Side-chain substitutions in a nanobody directed at a DUF559 protein

The starting design is a 125-residue nanobody (VHH) modelled against a DUF559 domain-containing protein from Devosiaceae. Its CDR3 loop lies alongside a target β-strand, while CDR1, CDR2 and part of the framework rest on a neighbouring helix. All structures and outcomes are computed rather than measured, with each substitution's effect inferred from the predicted interface.

Target sequence: MNKVALAQQLRLEQTPPERRFWAMLYTFRQSGWHFRRQAPIGPYIVDFVCKRARVVFEIDGESHFSEAGMAADRIRTQYLESRGYRVIRFTNHEVMTSGDGVYVLVSGILDEAGGTPT

Starting design: DVQLVESGGGLVQAGGSLRLSCAASGFTFSRYIMYWGRQAPGKGREWVSGIRSDGSVKAYASSVKGRFTISRDNAKNTLYLQMNNLKPEDTALYYCAKFRNGLYIRFGDFDNYYWGQGTQVTVSS

A model of the two together, with the target as the first chain:
């Protein structure tokens, strides 16, 4: 399965935390920010990206906290940073239980990327 | 160097109020999101509240929503937390925090923050 087809399948199979995060982005999307879900960047498929802001958001399940998972996350993150992206990570638990704090961070990241209003 | 100095903690009876302050220096305070966190005895540090750089967006943990109010005074480089209707479970060391500058941020990884020394809040029943 090529990366485009895999990304399309992953969008259909989003987890509840990923759906909640996408729903949270609604107000930013109404304000003109464009996000892609399950987007291919190089060898990786990222959970969410805003190319205008040069930011990737990742929602991590428990497999990311094993030794192998954390090593793979570092390699993935280094790649995304080399492509000019900031990488902002949340756990499933944080998205489900700390949504307001997640929202404030996302709001601030986008504000920094959009520059200072005149 | 980033410096965050909390104050205003103390001993208070349940139902009482306290106002915490955090004096910030070593960075352009008005350009950054600021946070309050806390650590209860024998527990891990947890996020309490956050506020956007211009003060226009505020967020709270569900356990404190409706009782705590975060605010900031960018002219004085000071962050505040007004805590009303305090409960014994609010007993904790309270910290103000700022994300470190960088391309990588993990929201729940507290090594990604600068923290103050903390101010103790003790709520008696």
């Amino acid at each position: 399965m090529n990366k485009v087809a895999l990304a399309q399948q992953l969008r259909l199979e989003q987890t509840p935390p990923e759906r909640r995060f996408w729903a949270m982005l609604y107000t930013f999307r109404q304000s003109g920010w464009h996000f892609r879900r399950q987007a291919p960047i190089g060898p990786y498929i990222v959970d969410f990206v805003c190319k205008r802001a040069r930011v990737v958001f990742e929602i991590d399940g428990e497999s990311h906290f094993s030794e192998a998972g954390m090593a793979a996350d570092r390699i993935r993150t280094q790649y995304l940073e080399s492509r000019g992206y900031r990488v902002i990570r949340f756990t499933n638990h944080e998205v489900m239980t700390s949504g307001d704090g997640v929202y404030v961070l996302v709001s601030g990241i986008l504000d920094e990327a959009g520059g200072t209003p005149t | 160097d980033v410096q965050l100095v909390e104050s205003g903690g103390g001993l208070v009876q349940a139902g009482g109020s306290l106002r915490l302050s955090c004096a910030a220096s070593g960075f352009t305070f008005s350009r950054y999101i600021m946070y309050w966190g806390r650590q209860a005895p024998g527990k891990g540090r947890e996020w309490v509240s956050g506020i956007r750089s211009d003060g226009s967006v505020k967020a709270y943990a569900s356990s404190v929503k409706g009782r705590f109010t975060i605010s900031r005074d960018n002219a004085k480089n000071t962050l505040y937390l007004q805590m009303n209707n305090l409960k014994p479970e609010d007993t904790a060391l309270y910290y103000c925090a700022k994300f470190r500058n960088g391309l990588y941020i993990r929201f729940g990884d507290f090594d990604n923050y600068y923290w103050g020394q903390g101010t103790q809040v003790t709520v008696s029943s």

Numbering is sequential along each chain rather than by an antibody scheme, and residues belong to the binder unless assigned to the target. Leu103, Ile105 and Phe107 form backbone hydrogen bonds along the strand bearing target Val87 and Arg89. Phe107 also nestles among target Phe90, Glu94, Gly101 and Leu105, while Ile33, Trp47, Val57, Ala59 and Phe99 cover the helix. Salt bridges join Arg52 to target Asp111, Lys65 to target Asp100, and Arg106 to target Asp60. Each step modifies the current lead, meaning the best design so far.

(1) The first step evaluates p.Gly102Leu and p.Leu103Pro in CDR3. This binder is predicted to bind more strongly than the starting design. Gly102 only grazes target Arg86, whereas Leu102 forms a backbone hydrogen bond with it. Pro103 preserves the contact with target Glu81 and the backbone pairing with target Val87. Both substitutions restrict backbone freedom and may steady the loop against the strand, although neither can be credited alone. Both are carried forward.

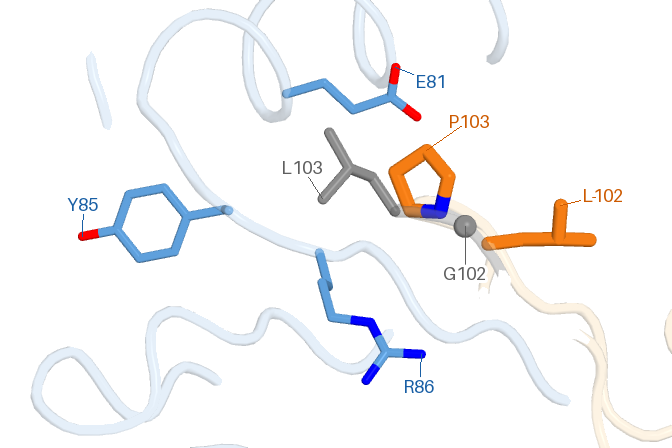
Substitutions p.Gly102Leu and p.Leu103Pro beside target Glu81, Tyr85 and Arg86, with old side chains in gray, new ones in orange and target residues in blue. Throughout, dashed lines are the polar contacts of just the one model drawn; the discussion ignores those that don't recur across predictions.

(2) In the computational screen, p.Tyr104Glu in CDR3 is predicted to strengthen binding. Tyrosine lies against target Thr77, Val87 and Arg89. Glutamate retains those contacts while adding a hydrogen bond to target Thr77 and a salt bridge to target Arg89. A site offering a hydroxyl and a positive charge plausibly suits a carboxylate better than an aromatic ring. Glu104 joins the current lead.

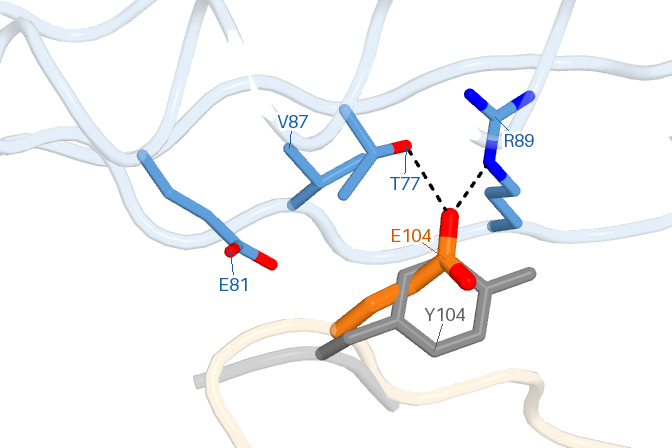
Substitution p.Tyr104Glu among target Thr77, Glu81, Val87 and Arg89.

(3) With p.Lys58Ser in CDR2 and p.Pro103Asn in CDR3, the binder is expected to grip the target far worse. In the current lead, Lys58 makes only marginal contact with target Val104, while Pro103 sits against target Glu81 and pairs with the strand. The variant cannot be placed reliably on the target, so its contacts offer no explanation, and either substitution could be responsible. Neither is kept.

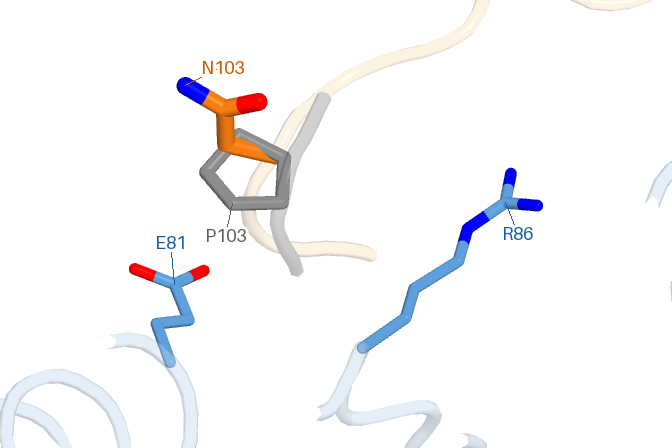
Substitution p.Pro103Asn with target Glu81 and Arg86.

(4) For p.Lys58Tyr and p.Pro103Lys, the computed verdict is that binding is sharply down. Again no dependable arrangement of the complex emerges. Lysine at 103 might seem a natural partner for target Glu81, but target Arg86 is also nearby and could repel it. Since this step and the previous one both remove Lys58, that loss is an equally possible cause. The current lead stands.

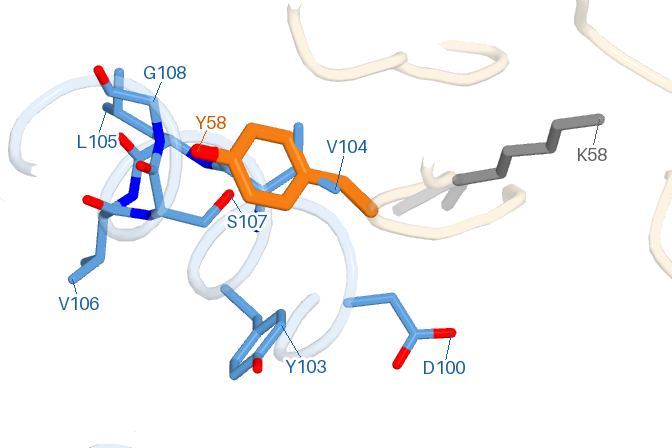
Substitution p.Lys58Tyr, with the variant laid onto the earlier design's pose, beside target Asp100 and Tyr103 through Gly108.

(5) This step evaluates p.Ile33Val in CDR1 and p.Pro103Thr in CDR3. The binder is modelled as binding more strongly than the current lead. Ile33 touches target Val104, Leu105 and Gly108, of which the shorter valine reaches only the first. Thr103 maintains the strand pairing and adds a hydrogen bond to target Glu81. Elsewhere, Arg52 gains contact with target Ser107, Glu104 loses its packing against target Val87 and Arg89, and Arg106 loses a salt bridge to target Asp73. This mixed exchange does not reveal which substitution helps, and both are carried forward.

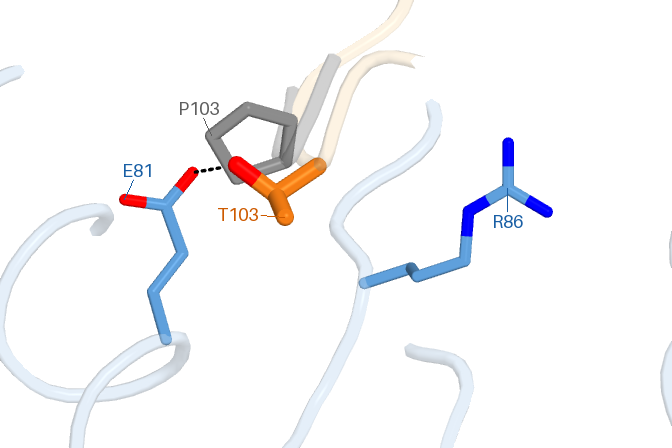
Substitution p.Pro103Thr with target Glu81 and Arg86.

(6) The screen predicts that p.Arg106Ile in CDR3 greatly weakens binding. Isoleucine still leans on target Arg89 and removes the close approach of like charges there, but it cannot replace the salt bridge to target Asp60. Trp47 gains contact with target Asp100, while Arg52 loses contact with target Ser107. The salt bridge appears to be worth more than relief from the repulsion, and Arg106 stays.

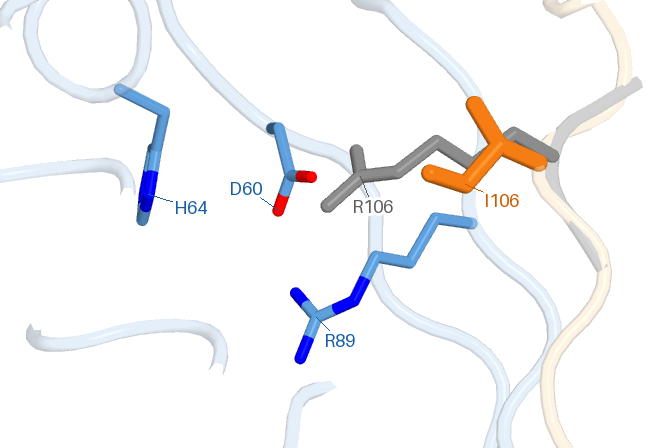
Substitution p.Arg106Ile near target Asp60, His64 and Arg89.

(7) With p.Arg31Asn in CDR1, the modelled grip on the target is about the same. Arg31 merely brushes target Glu112, and asparagine has no consistent partner. Despite the opposite charges, the arginine seems too peripheral to contribute much. The substitution is not adopted.

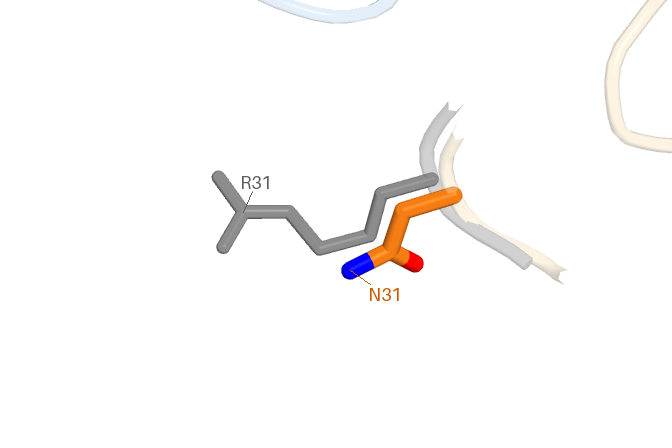
Substitution p.Arg31Asn, with no target residue close enough to be drawn.

(8) For p.Ile51Leu in CDR2 and p.Gly108Arg in CDR3, the call is that predicted binding is flat. Either side chain at 51 only skims target Val104. Arg108 exchanges glycine's backbone hydrogen bond to target Glu94 for packing against that residue and a hydrogen bond to target Ser98. Tyr60 also gains a backbone hydrogen bond to target Asp100. The gains may simply offset the lost bond and the cost of ordering a long side chain. The current lead is retained.

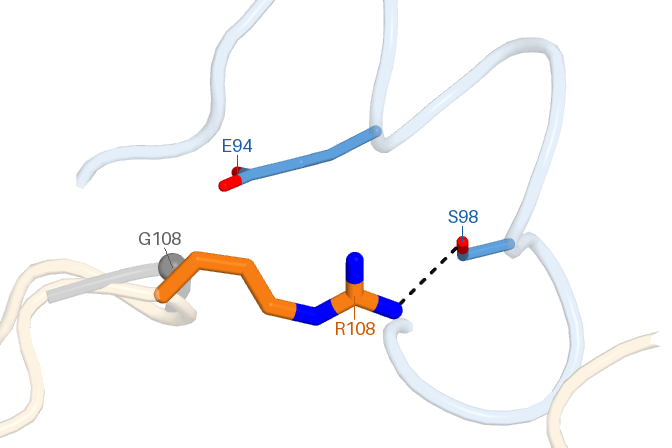
Substitution p.Gly108Arg beside target Glu94 and Ser98.

(9) Evaluated together, p.Arg52Ile in CDR2 and p.Leu102Gly in CDR3 give a binder predicted to bind far more weakly than the current lead. The first removes the arginine that rests on target Ser107 and pairs with target Asp111. The second restores glycine where leucine makes a backbone hydrogen bond to target Arg86. A lost charge pair and a looser loop are both plausible causes, but the variant's placement is too uncertain to interpret. Both substitutions are discarded.

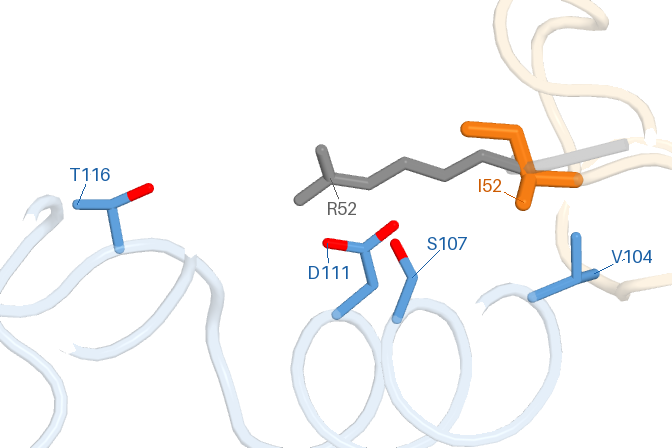
Substitution p.Arg52Ile with target Val104, Ser107, Asp111 and Thr116.

(10) In the screen, p.Val33Ile in CDR1 with p.Gly50Trp in CDR2 is predicted to weaken binding severely. Gly50 scarcely reaches target Val104, whereas tryptophan spreads over target Val104, Ser107, Gly108 and Asp111, hydrogen bonding to the valine's backbone and to the serine. The binder shifts, taking Ile33 to target Gly108 and Glu112 and bringing Phe99 against target Ile109 and Glu112. Arg52, Ser53 and Val57 lose contacts with target Ser107, Asp111 and Tyr103, respectively. The added bulk probably displaces the binder along the helix, so the new contacts come at the expense of existing ones. Neither substitution is kept.

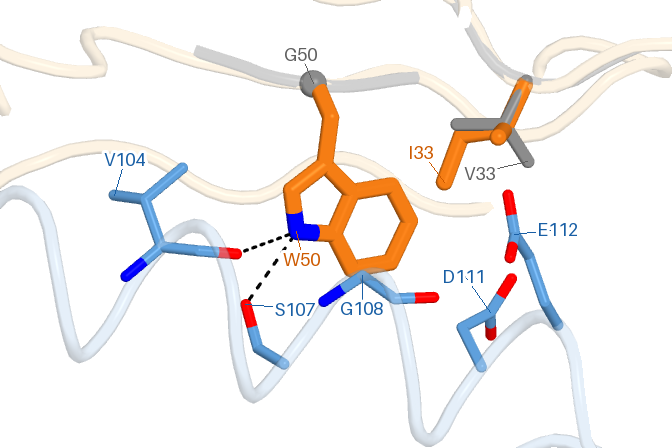
Substitutions p.Gly50Trp and p.Val33Ile, with the old binder laid onto the new pose, beside target Val104, Ser107, Gly108, Asp111 and Glu112.

(11) With p.Glu104Trp in CDR3, the binder is expected to grip the target worse. Tryptophan still hydrogen bonds to target Thr77 and adds packing against target Val87 and Arg89, but the salt bridge to that arginine disappears. Both aromatic residues tried here fare worse than glutamate, suggesting that complementary charge matters more than covered surface. Glu104 remains.

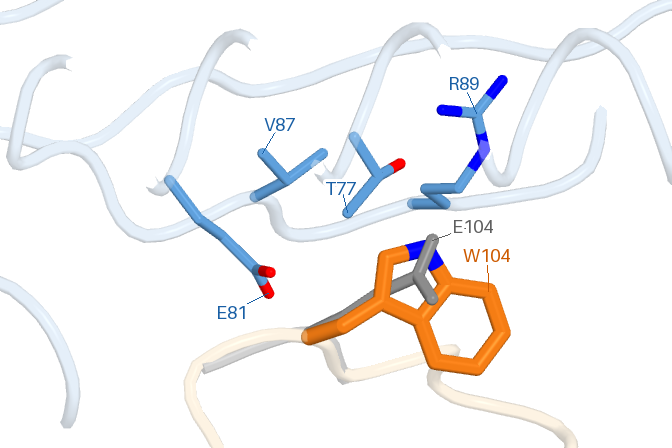
Substitution p.Glu104Trp among target Thr77, Glu81, Val87 and Arg89.

(12) For p.Ile105Leu and p.Arg106Trp in CDR3, the verdict is that computed binding is steeply down. Leu105 conserves the strand pairing and the contact with target Ile88. Trp106 lies against target Asp60 and Arg89 without forming a salt bridge, and the binder changes position. The result agrees with step 6 in pointing to a need for positive charge at 106, although the leucine may also contribute. The current lead is unchanged.

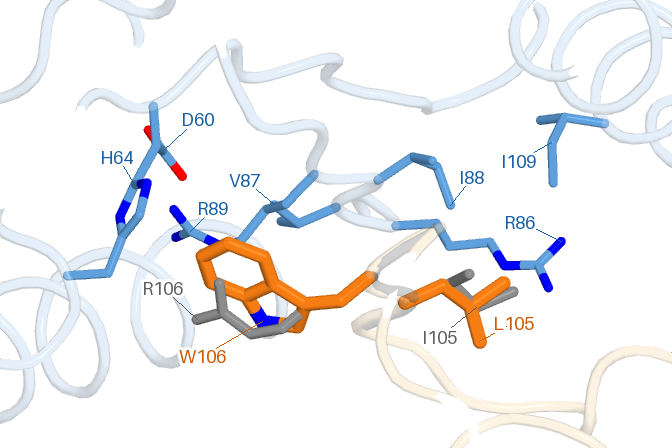
Substitutions p.Ile105Leu and p.Arg106Trp with target Asp60, His64, Arg86 through Arg89, and Ile109.

(13) This step evaluates p.Thr103Pro in CDR3. The binder is predicted to bind about as strongly as the current lead. Proline gives up the hydrogen bond to target Glu81 but preserves the backbone pairing. Meanwhile, Glu104 regains its packing against target Val87 and Arg89, and Arg106 its salt bridge to target Asp73. Because threonine and proline appear interchangeable, the improvement in step 5 probably comes from Val33. Thr103 is retained.

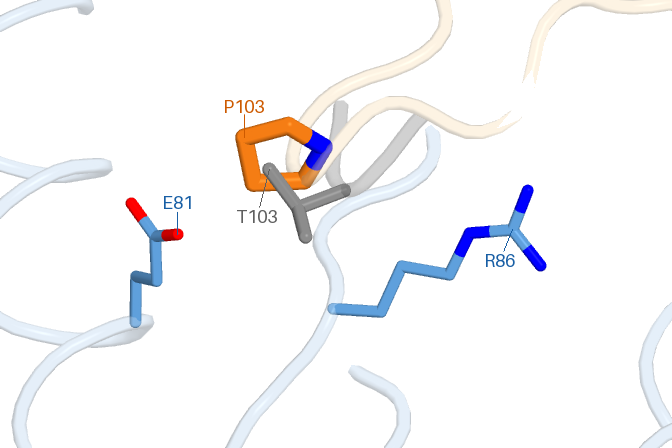
Substitution p.Thr103Pro with target Glu81 and Arg86.

(14) The screen predicts that p.Phe99Leu in CDR3 strengthens binding. Both side chains rest against target Leu105, so the contacts do not explain the difference. The smaller, more flexible leucine may fit this hydrophobic patch of the helix more comfortably. Leu99 enters the current lead.

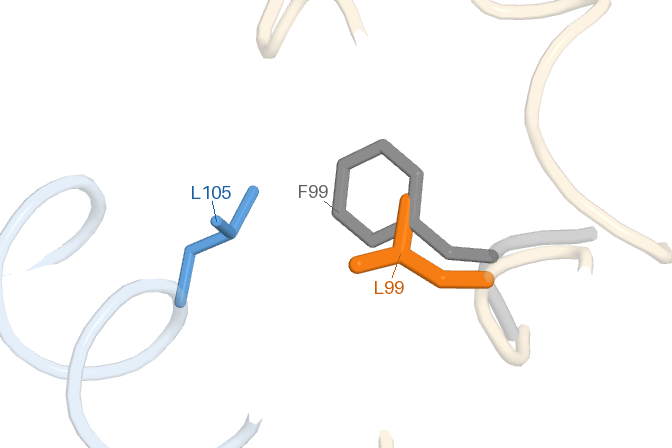
Substitution p.Phe99Leu beside target Leu105.

(15) With p.Ser53Gly in CDR2, the predicted grip is about the same. Serine hydrogen bonds to target Asp111, whereas glycine makes no persistent contact. That bond seems dispensable, perhaps because Arg52 already engages the same carboxylate. Ser53 stays.

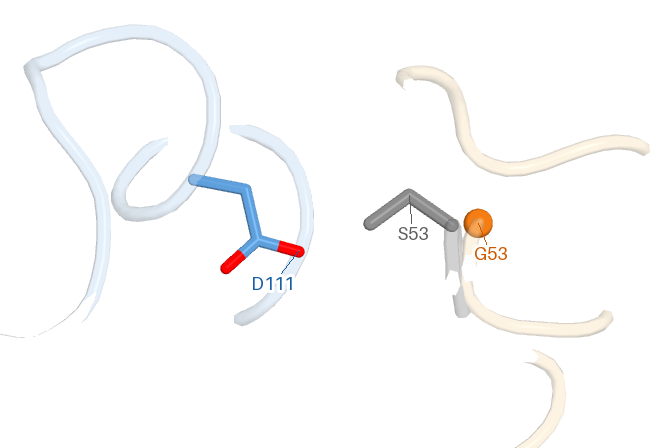
Substitution p.Ser53Gly beside target Asp111.

The best design overall comes from step 14 and differs from the start by p.Ile33Val, p.Phe99Leu, p.Gly102Leu, p.Leu103Thr and p.Tyr104Glu. Its interface is modelled with confidence, and it is predicted to bind far more strongly than the starting design.

Final design: DVQLVESGGGLVQAGGSLRLSCAASGFTFSRYVMYWGRQAPGKGREWVSGIRSDGSVKAYASSVKGRFTISRDNAKNTLYLQMNNLKPEDTALYYCAKLRNLTEIRFGDFDNYYWGQGTQVTVSS

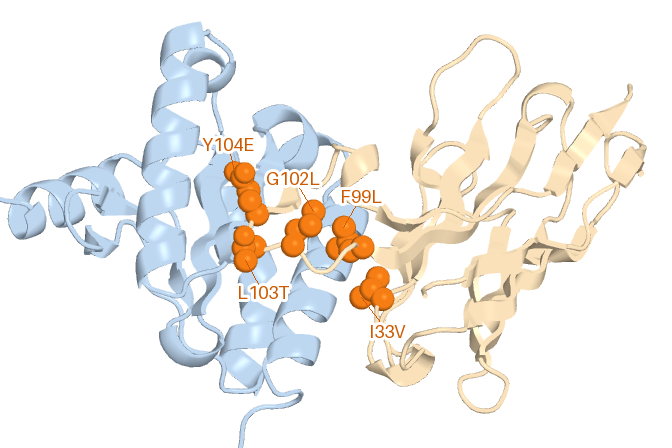
The whole final complex, with the target in pale blue, the binder in pale orange and side chains that differ from the start as orange spheres.

The predictions favor a binder whose CDR3 pairs with the target strand through the backbone at 103, 105 and 107. Along this stretch they favor leucine at 102 together with threonine or proline at 103, glutamate at 104 facing target Thr77 and Arg89, and arginine at 106 facing target Asp60. Ile105 and Phe107 supply hydrophobic packing, and Arg52 and Lys65 meet target Asp111 and Asp100, although none of these is tested alone. Against target Val104 and Leu105, modest aliphatic side chains fare best, namely valine at 33 and leucine at 99. Positions 31, 51, 53 and 108 tolerate the changes tried.

The predictions disfavor aromatic residues at 104 and hydrophobic replacements for Arg106. On the less certain evidence of paired substitutions, they also discourage bulk at 50, removal of Arg52 or Lys58, glycine at 102, and asparagine or lysine at 103.